The target is 1,4-dihydroxy-2-naphthoyl-CoA hydrolase from Planctomycetia.

Target sequence: MNKPDVFSVQRRVEFCETDAAGIVHFAAFFPWMESAEHALLRSLGISVLPRHRDDTKPLTWPRVSAQCDYLSAARFEDELTVDVSVRNIGRSSVTYRFTFRCGDRMLARGQVVSVCCELADHGKLTKAPIPDSIRDALSRFLDAPESPQDSPDQPSV

Starting minibinder: NEDEKPLFEVEYTDVYLQGGPPPSEPKITFAEQITPKLEPVTEEEIDERLKKYNEYIEKQKKQQ

Predicted starting complex, target first:
Amino acid sequence: MNKPDVFSVQRRVEFCETDAAGIVHFAAFFPWMESAEHALLRSLGISVLPRHRDDTKPLTWPRVSAQCDYLSAARFEDELTVDVSVRNIGRSSVTYRFTFRCGDRMLARGQVVSVCCELADHGKLTKAPIPDSIRDALSRFLDAPESPQDSPDQPSV
Amino acid sequence: NEDEKPLFEVEYTDVYLQGGPPPSEPKITFAEQITPKLEPVTEEEIDERLKKYNEYIEKQKKQQ
């Protein structure tokens, strides 16, 4: 059994992301997770914005959950490593996992759930199955905690 | 992986499109109420959150 790939990005904490004591606001981690998720998707050639397709409706990826728990403070000038993996791929949903480290010190752990949807003209969202090409690309990073068996099309998480 | 207990957890449960901050106040949970690992979101929770979002969109269109 091959170990799943882990995608990593680096970022330096900027002053505008900190309070007067140089400690990062917890809210900063959420744009950081979005940026890291997008970097992974970009490396796989996957766009999160609707685009024209000849024979398919455009797909969008709204987030239905974003969570982060905090173990120690991040500070101005820290060089963070953000590791991105996939915890679960459902029929329409992807659960991304994030870890934030400064060297060996773990700062935070995050989770985001995005859902494959069609976007109607009025802004309503309807779940759509994840296209096989996208499912296959993301599966390289699948690191499920319970080691589920071959479950390429499970109906639930 | 480490079983380190976090100091606190922040959660947003609103549905939102890419490219912006979450639209509501988060839920903040402190150490004694946090499990060591983030729990997955169930399909039932996903469906409920999407339904709530679509209801909100319907209400916004009627206000126009």

All structures and binding effects here are predictions, not measurements, and may be mistaken.

The first mutant, E9→D + V10→E + D14→E + L38→Y, is much less likely to bind, by the model, than the starting design, which serves as the reference. It has no reliable pose. Binder V10 had rested against target F26, F30 and Y70, so a plausible cost is burying a charge among aromatic rings.

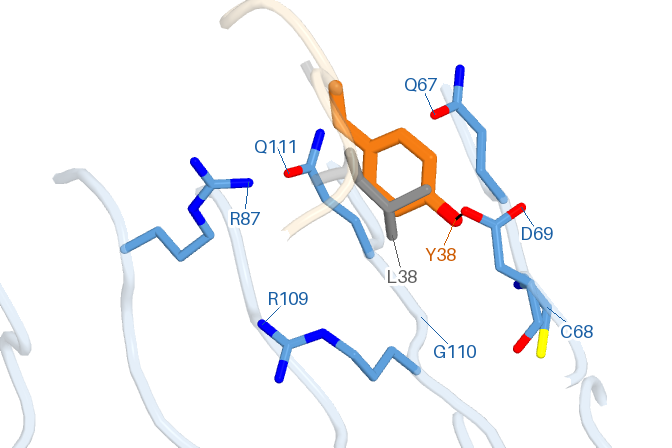
L38→Y near target D69, R87, G110 and Q111, with the old side chain gray, the new one orange and target residues blue. These views use one predicted model apiece and draw its polar contacts as dashes; the discussion ignores those that don't recur across predictions.

D14→N + P36→L + E43→M + N54→D also makes predicted binding far less likely. Binder N54 had touched target K124 and hydrogen-bonded to the L125 backbone. Aspartate lacks asparagine's side-chain donor, but without a trustworthy pose that explanation is tentative.

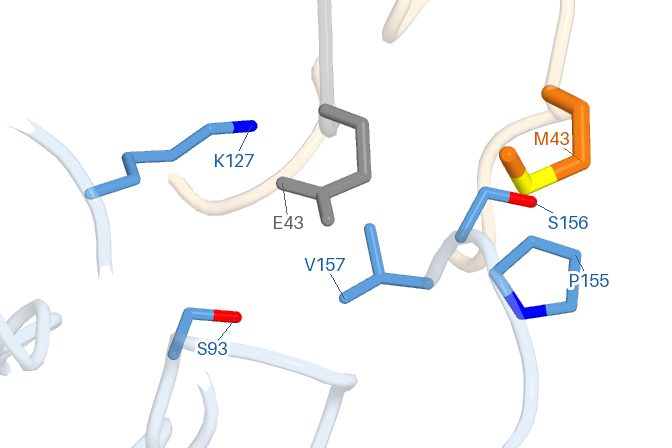
E43→M near target S93 and K127, with the mutant overlaid on the reference pose.

With Q18→P + P40→Q + K61→R, the model finds binding more likely, and this mutant becomes the reference. Binder position 18 gives up hydrogen bonds to target H38, W61 and R63, while binder L17 and L50 gain packing against target P62 and L125, respectively. The added nonpolar contact may outweigh the lost bonds.

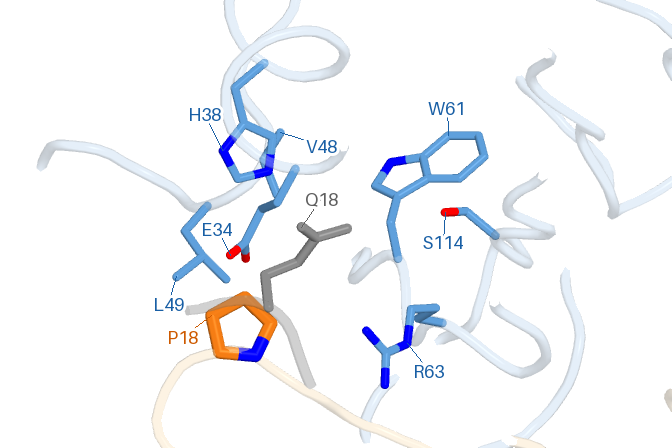
Q18→P beside target H38, W61 and R63.

Y16→D + L38→Q + D47→E leaves the modelled chance of binding about the same and is not kept. Binder D16 adds a salt bridge to target R63 and E47 preserves one to target K127, but binder Q38 loses the leucine's contacts around target Q111. Gains and losses may cancel.

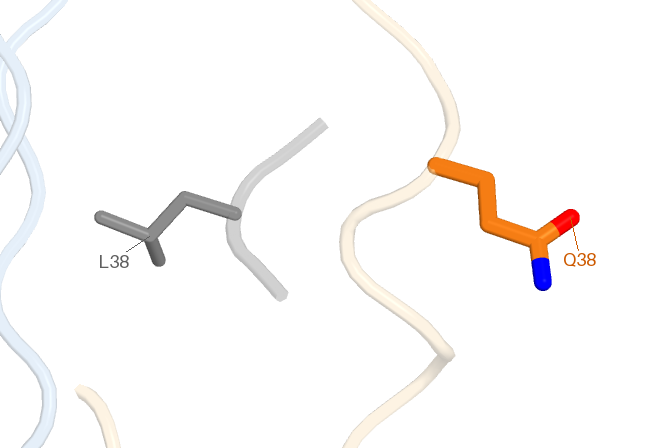
L38→Q, with the old binder overlaid on the new pose.

The mutant P6→D + L50→Y is far less likely to bind, according to the model, which cannot place it reliably. Binder P6 had lain against target D69, where aspartate could be repelled. Tyrosine may also crowd the space that binder L50 fills among target V64, C117, L125 and K127.

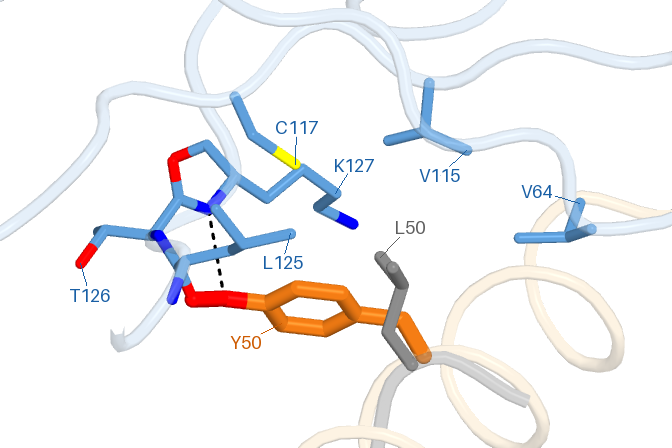
L50→Y among target V64, C117, L125 and K127.

L7→K + V10→I + Y16→L lowers the predicted likelihood of binding. All three positions retain their backbone pairing, but binder L16 lacks the tyrosine's packing against target R63, and binder I28 loses target F26. Side-chain fit seems to matter even when the pairing survives.

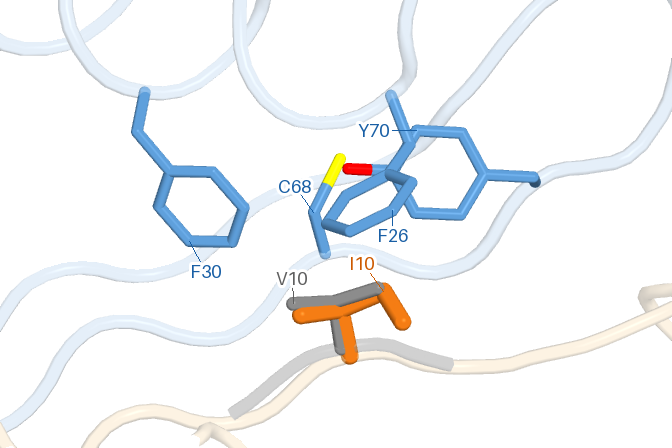
V10→I beside target F26, F30 and Y70.

For P6→Y + Y12→M + D14→Q + V15→I, the model again makes binding less likely. Binder M12 and I15 still meet target F30 and V64, but Y6 only grazes the target, and binder L7 loses its backbone bond to target Y70. Proline's rigid ring may help align the start of the strand.

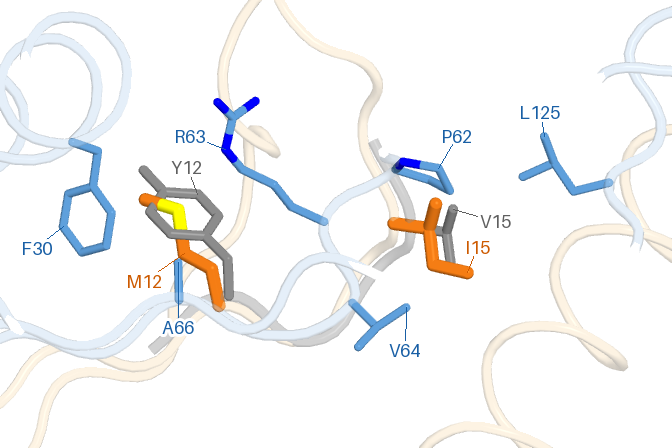
Y12→M and V15→I near target F30, V64 and A66.

A31→P + Q40→T gives a mutant less likely to bind, by the model. Neither position makes firm contact before or after, and binder P18 and G19 actually gain interactions, so the contacts do not explain the decline.

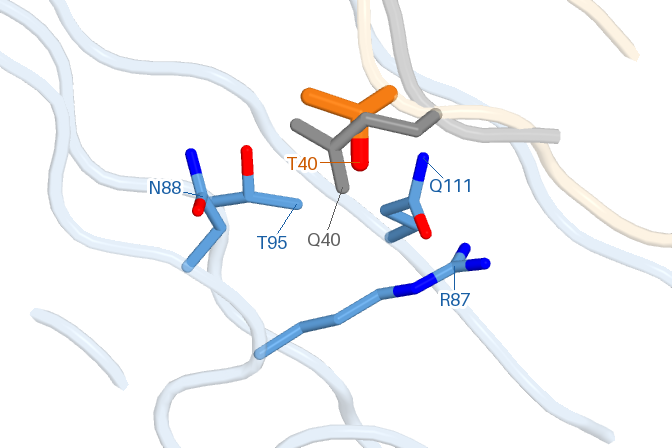
Q40→T near target R87 and Q111.

E9→R + E25→P + E45→Q + N54→E raises the predicted likelihood of binding, and all four edits enter the reference. Binder E9 had placed a negative charge beside target D69, whereas R9 forms a salt bridge with it. Binder E54 trades a hydrogen bond to the target L125 backbone for a salt bridge with K124. Binder P25 and Q45 make no lasting contact. Better charge matching is a reasonable explanation, although no edit is isolated.

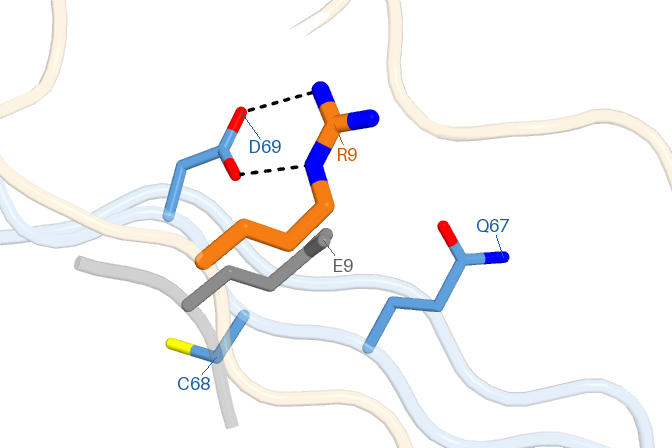
E9→R beside target Q67 and D69.

G20→Q + Q40→G is more likely still to bind, by the model, and becomes the reference. Binder position 40 loses its packing against target R87, and position 20 remains without stable contact. Elsewhere, binder Y16, P22 and P26 gain contact with target A66, F30 and F26, respectively, suggesting an indirect effect on how the loops settle.

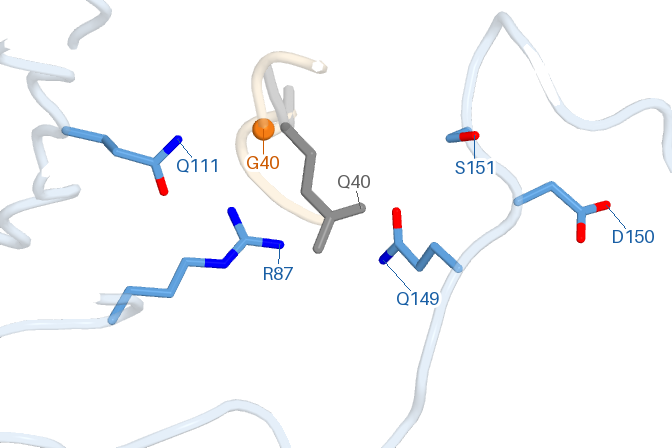
Q40→G near target R87 and Q111.

After E4→L + E43→N + R49→H, predicted binding is much less likely. The binder loses its position 4 backbone bond to target R109, its position 43 salt bridge to target K127, and packing from positions 49 and 50 against target V64. Both its N-terminal segment and its helix appear less well anchored.

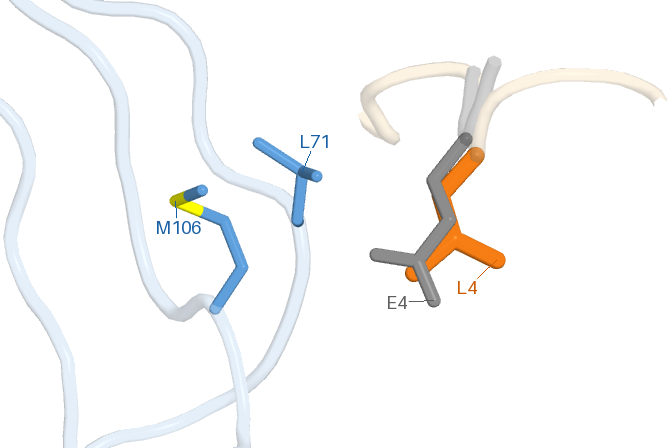
E4→L near target L71 and M106.

The model rates P6→K + V10→F + D14→Q + E39→T less likely to bind. Binder F10 retains the valine's partners, but binder F8 loses target F26, perhaps displaced by the added ring. As with P6→Y, removing the proline coincides with loss of the bond between binder L7 and target Y70.

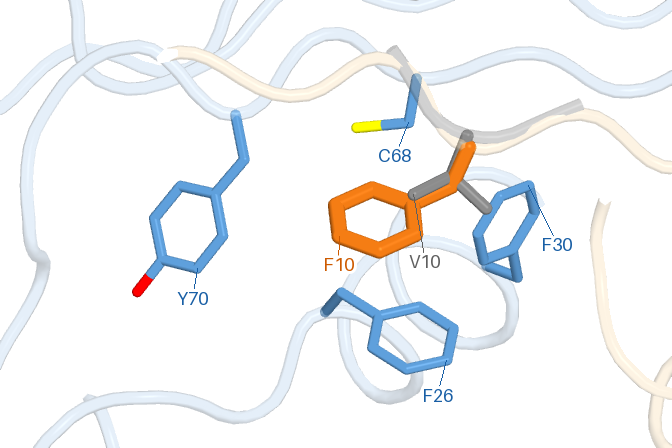
V10→F among target F26, F30 and Y70.

E39→Q + T42→S is about as likely to bind as the reference, by the model, and is not carried forward. Binder position 39 bonds to target Q67 and Q111 through its backbone, which glutamine preserves. Binder E54 exchanges its bridge to target K124 for a hydrogen bond to the L125 backbone.

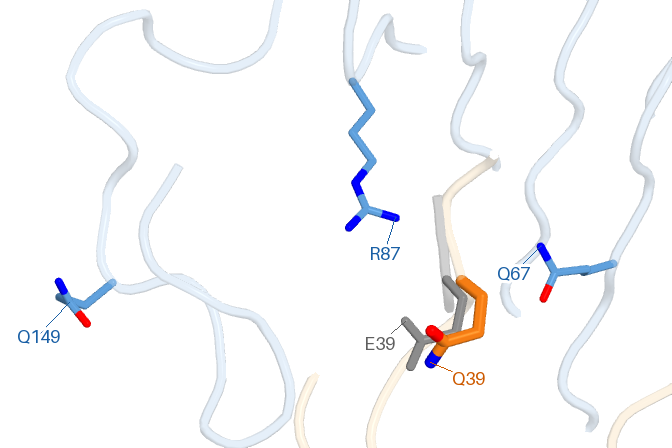
E39→Q near target Q67 and R87.

With F8→V + V10→H + E39→S + I46→A, binding becomes less likely in the model. Binder positions 8 and 28 both lose target F26, H10 no longer packs against target Y70, and the small A46 scarcely reaches target V115. Poorer coverage of these nonpolar surfaces probably contributes.

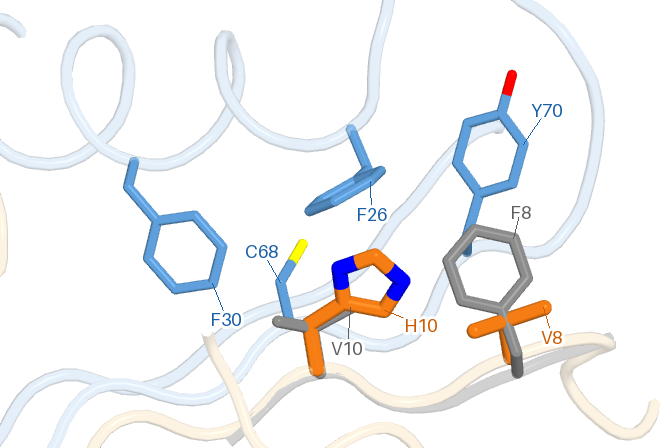
V10→H and F8→V beside target F26, F30 and Y70.

T13→P + I28→L + I46→F + R49→V sharply reduces the predicted chance of binding, leaving no dependable pose. Binder I28, I46 and R49 had contacted target F26, V115 and V64, respectively. Valine cannot reproduce arginine's hydrogen bond to the V64 backbone, and proline could distort the end of the binder's strand, but these effects cannot be separated.

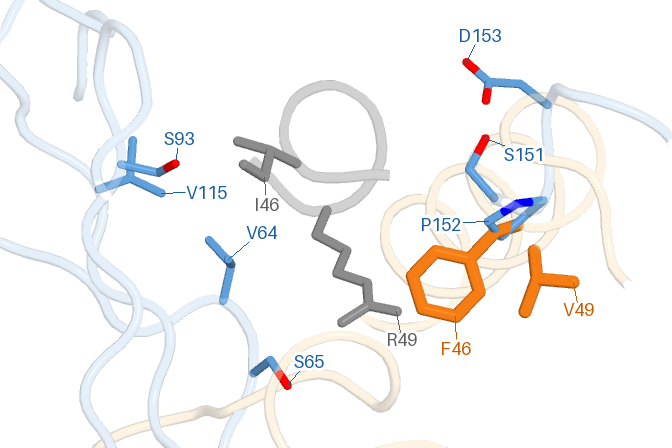
I46→F and R49→V near target V64 and V115, with the mutant overlaid on the reference pose.

F8→M + R9→H + Y16→E + D47→M is likewise far less likely to bind, by the model. Binder M8 keeps the phenylalanine's partners, but H9 and M47 give up salt bridges to target D69 and K127. A new bridge from binder E16 to target R63, which replaces the tyrosine's packing, apparently does not compensate.

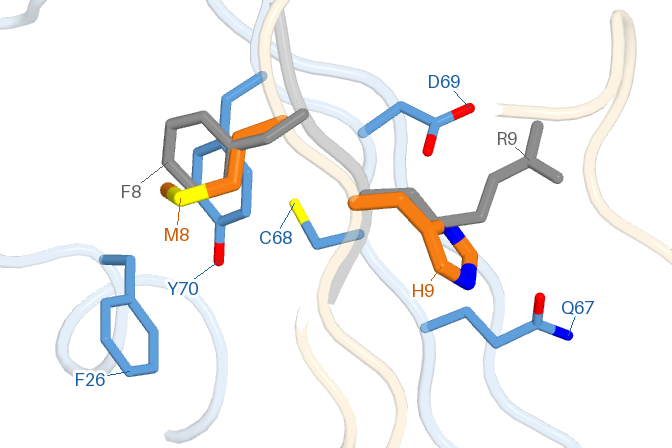
F8→M and R9→H near target F26, D69 and Y70.

For Y12→M + E39→G + L50→F, the modelled likelihood of binding falls steeply. Binder M12 and G39 keep their positions' contacts, and F50 additionally reaches target P62, V115 and L125. However, binder Y16, P22 and P26 lose target A66, F30 and F26, so broader local packing may come at the expense of overall fit.

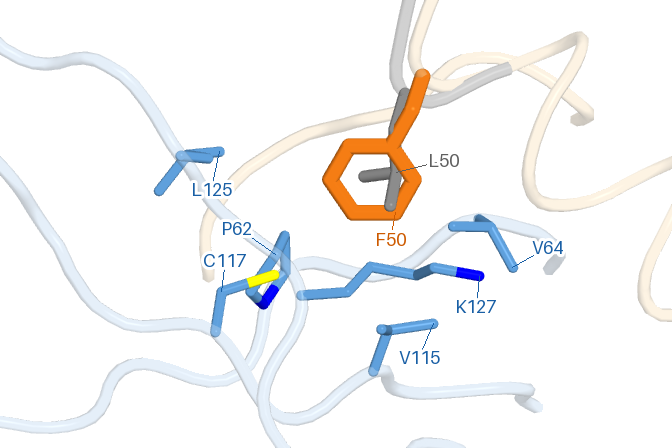
L50→F among target P62, V64, V115, C117 and L125.

D14→E + E39→Q makes no appreciable difference to predicted binding, and the reference stands. Binder position 14 still only brushes target R63, and position 39 keeps its backbone bonds to target Q67 and Q111. Both sites appear to tolerate conservative edits.

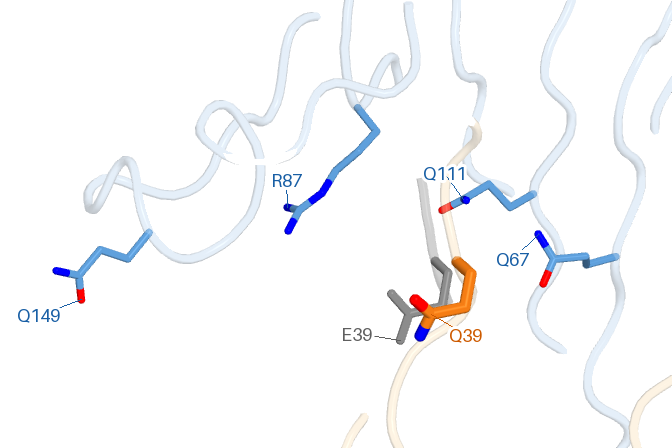
E39→Q beside target Q67, R87 and Q111.

The model judges V10→H + G19→R + I34→Y + R61→Q much less likely to bind. Binder H10 and Q61 add hydrogen bonds to target Y70 and the H122 backbone, and binder R19 reaches target L49. Yet binder P22, P26 and I28 all lose their hold on target F30 or F26, which may matter more.

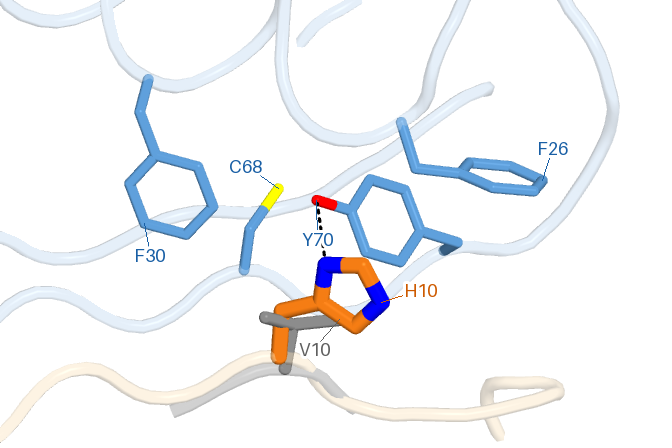
V10→H among target F26, F30, C68 and Y70.

The best design is therefore the reference carrying E9→R + Q18→P + G20→Q + E25→P + P40→G + E45→Q + N54→E + K61→R. By the model, it is far more likely to bind than the starting design, and its interface is predicted with confidence.

Final sequence: NEDEKPLFRVEYTDVYLPGQPPPSPPKITFAEQITPKLEGVTEEQIDERLKKYEEYIEKQRKQQ

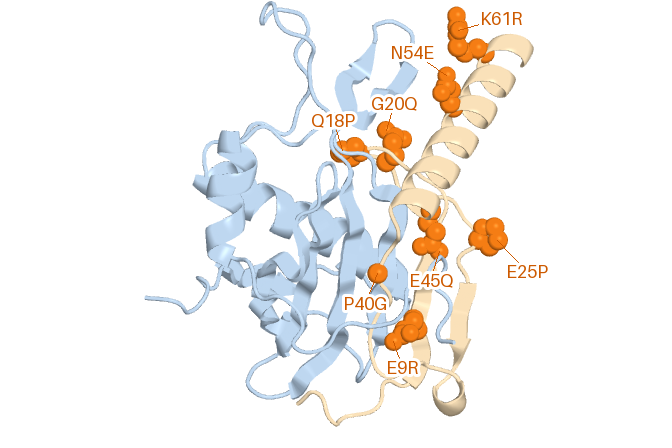
The final complex, with the target pale blue, the binder pale orange and side chains that differ from the start as orange spheres.

The predictions favor a binder that pairs with the target's strand edge, using the backbones of binder residues 7, 8, 10, 12 and 16 against target Y70, C68, A66 and R63. Proline is preferred at binder position 6, just before the strand. Target F26, F30 and Y70 call for nonpolar cover, supplied by the binder's aromatic F8 and Y12, compact V10, and P22, P26 and I28. On the binder's helix, medium aliphatic I46 and L50 suit target V64, V115 and C117, while R49 bonds to the target backbone. Favored charges are complementary: arginine at binder position 9 for target D69, and acids at binder positions 43, 47 and 54 for target K127 and K124.

Because every mutant combines edits, the cautions are inferences. The predictions argue against replacing binder P6, putting polar or larger residues at position 10, shrinking F8 or I46, placing aromatic rings at 46 or 50, and removing the salt bridges to target D69 and K127. They also disfavor new contacts that come at the cost of uncovering target F26 and F30.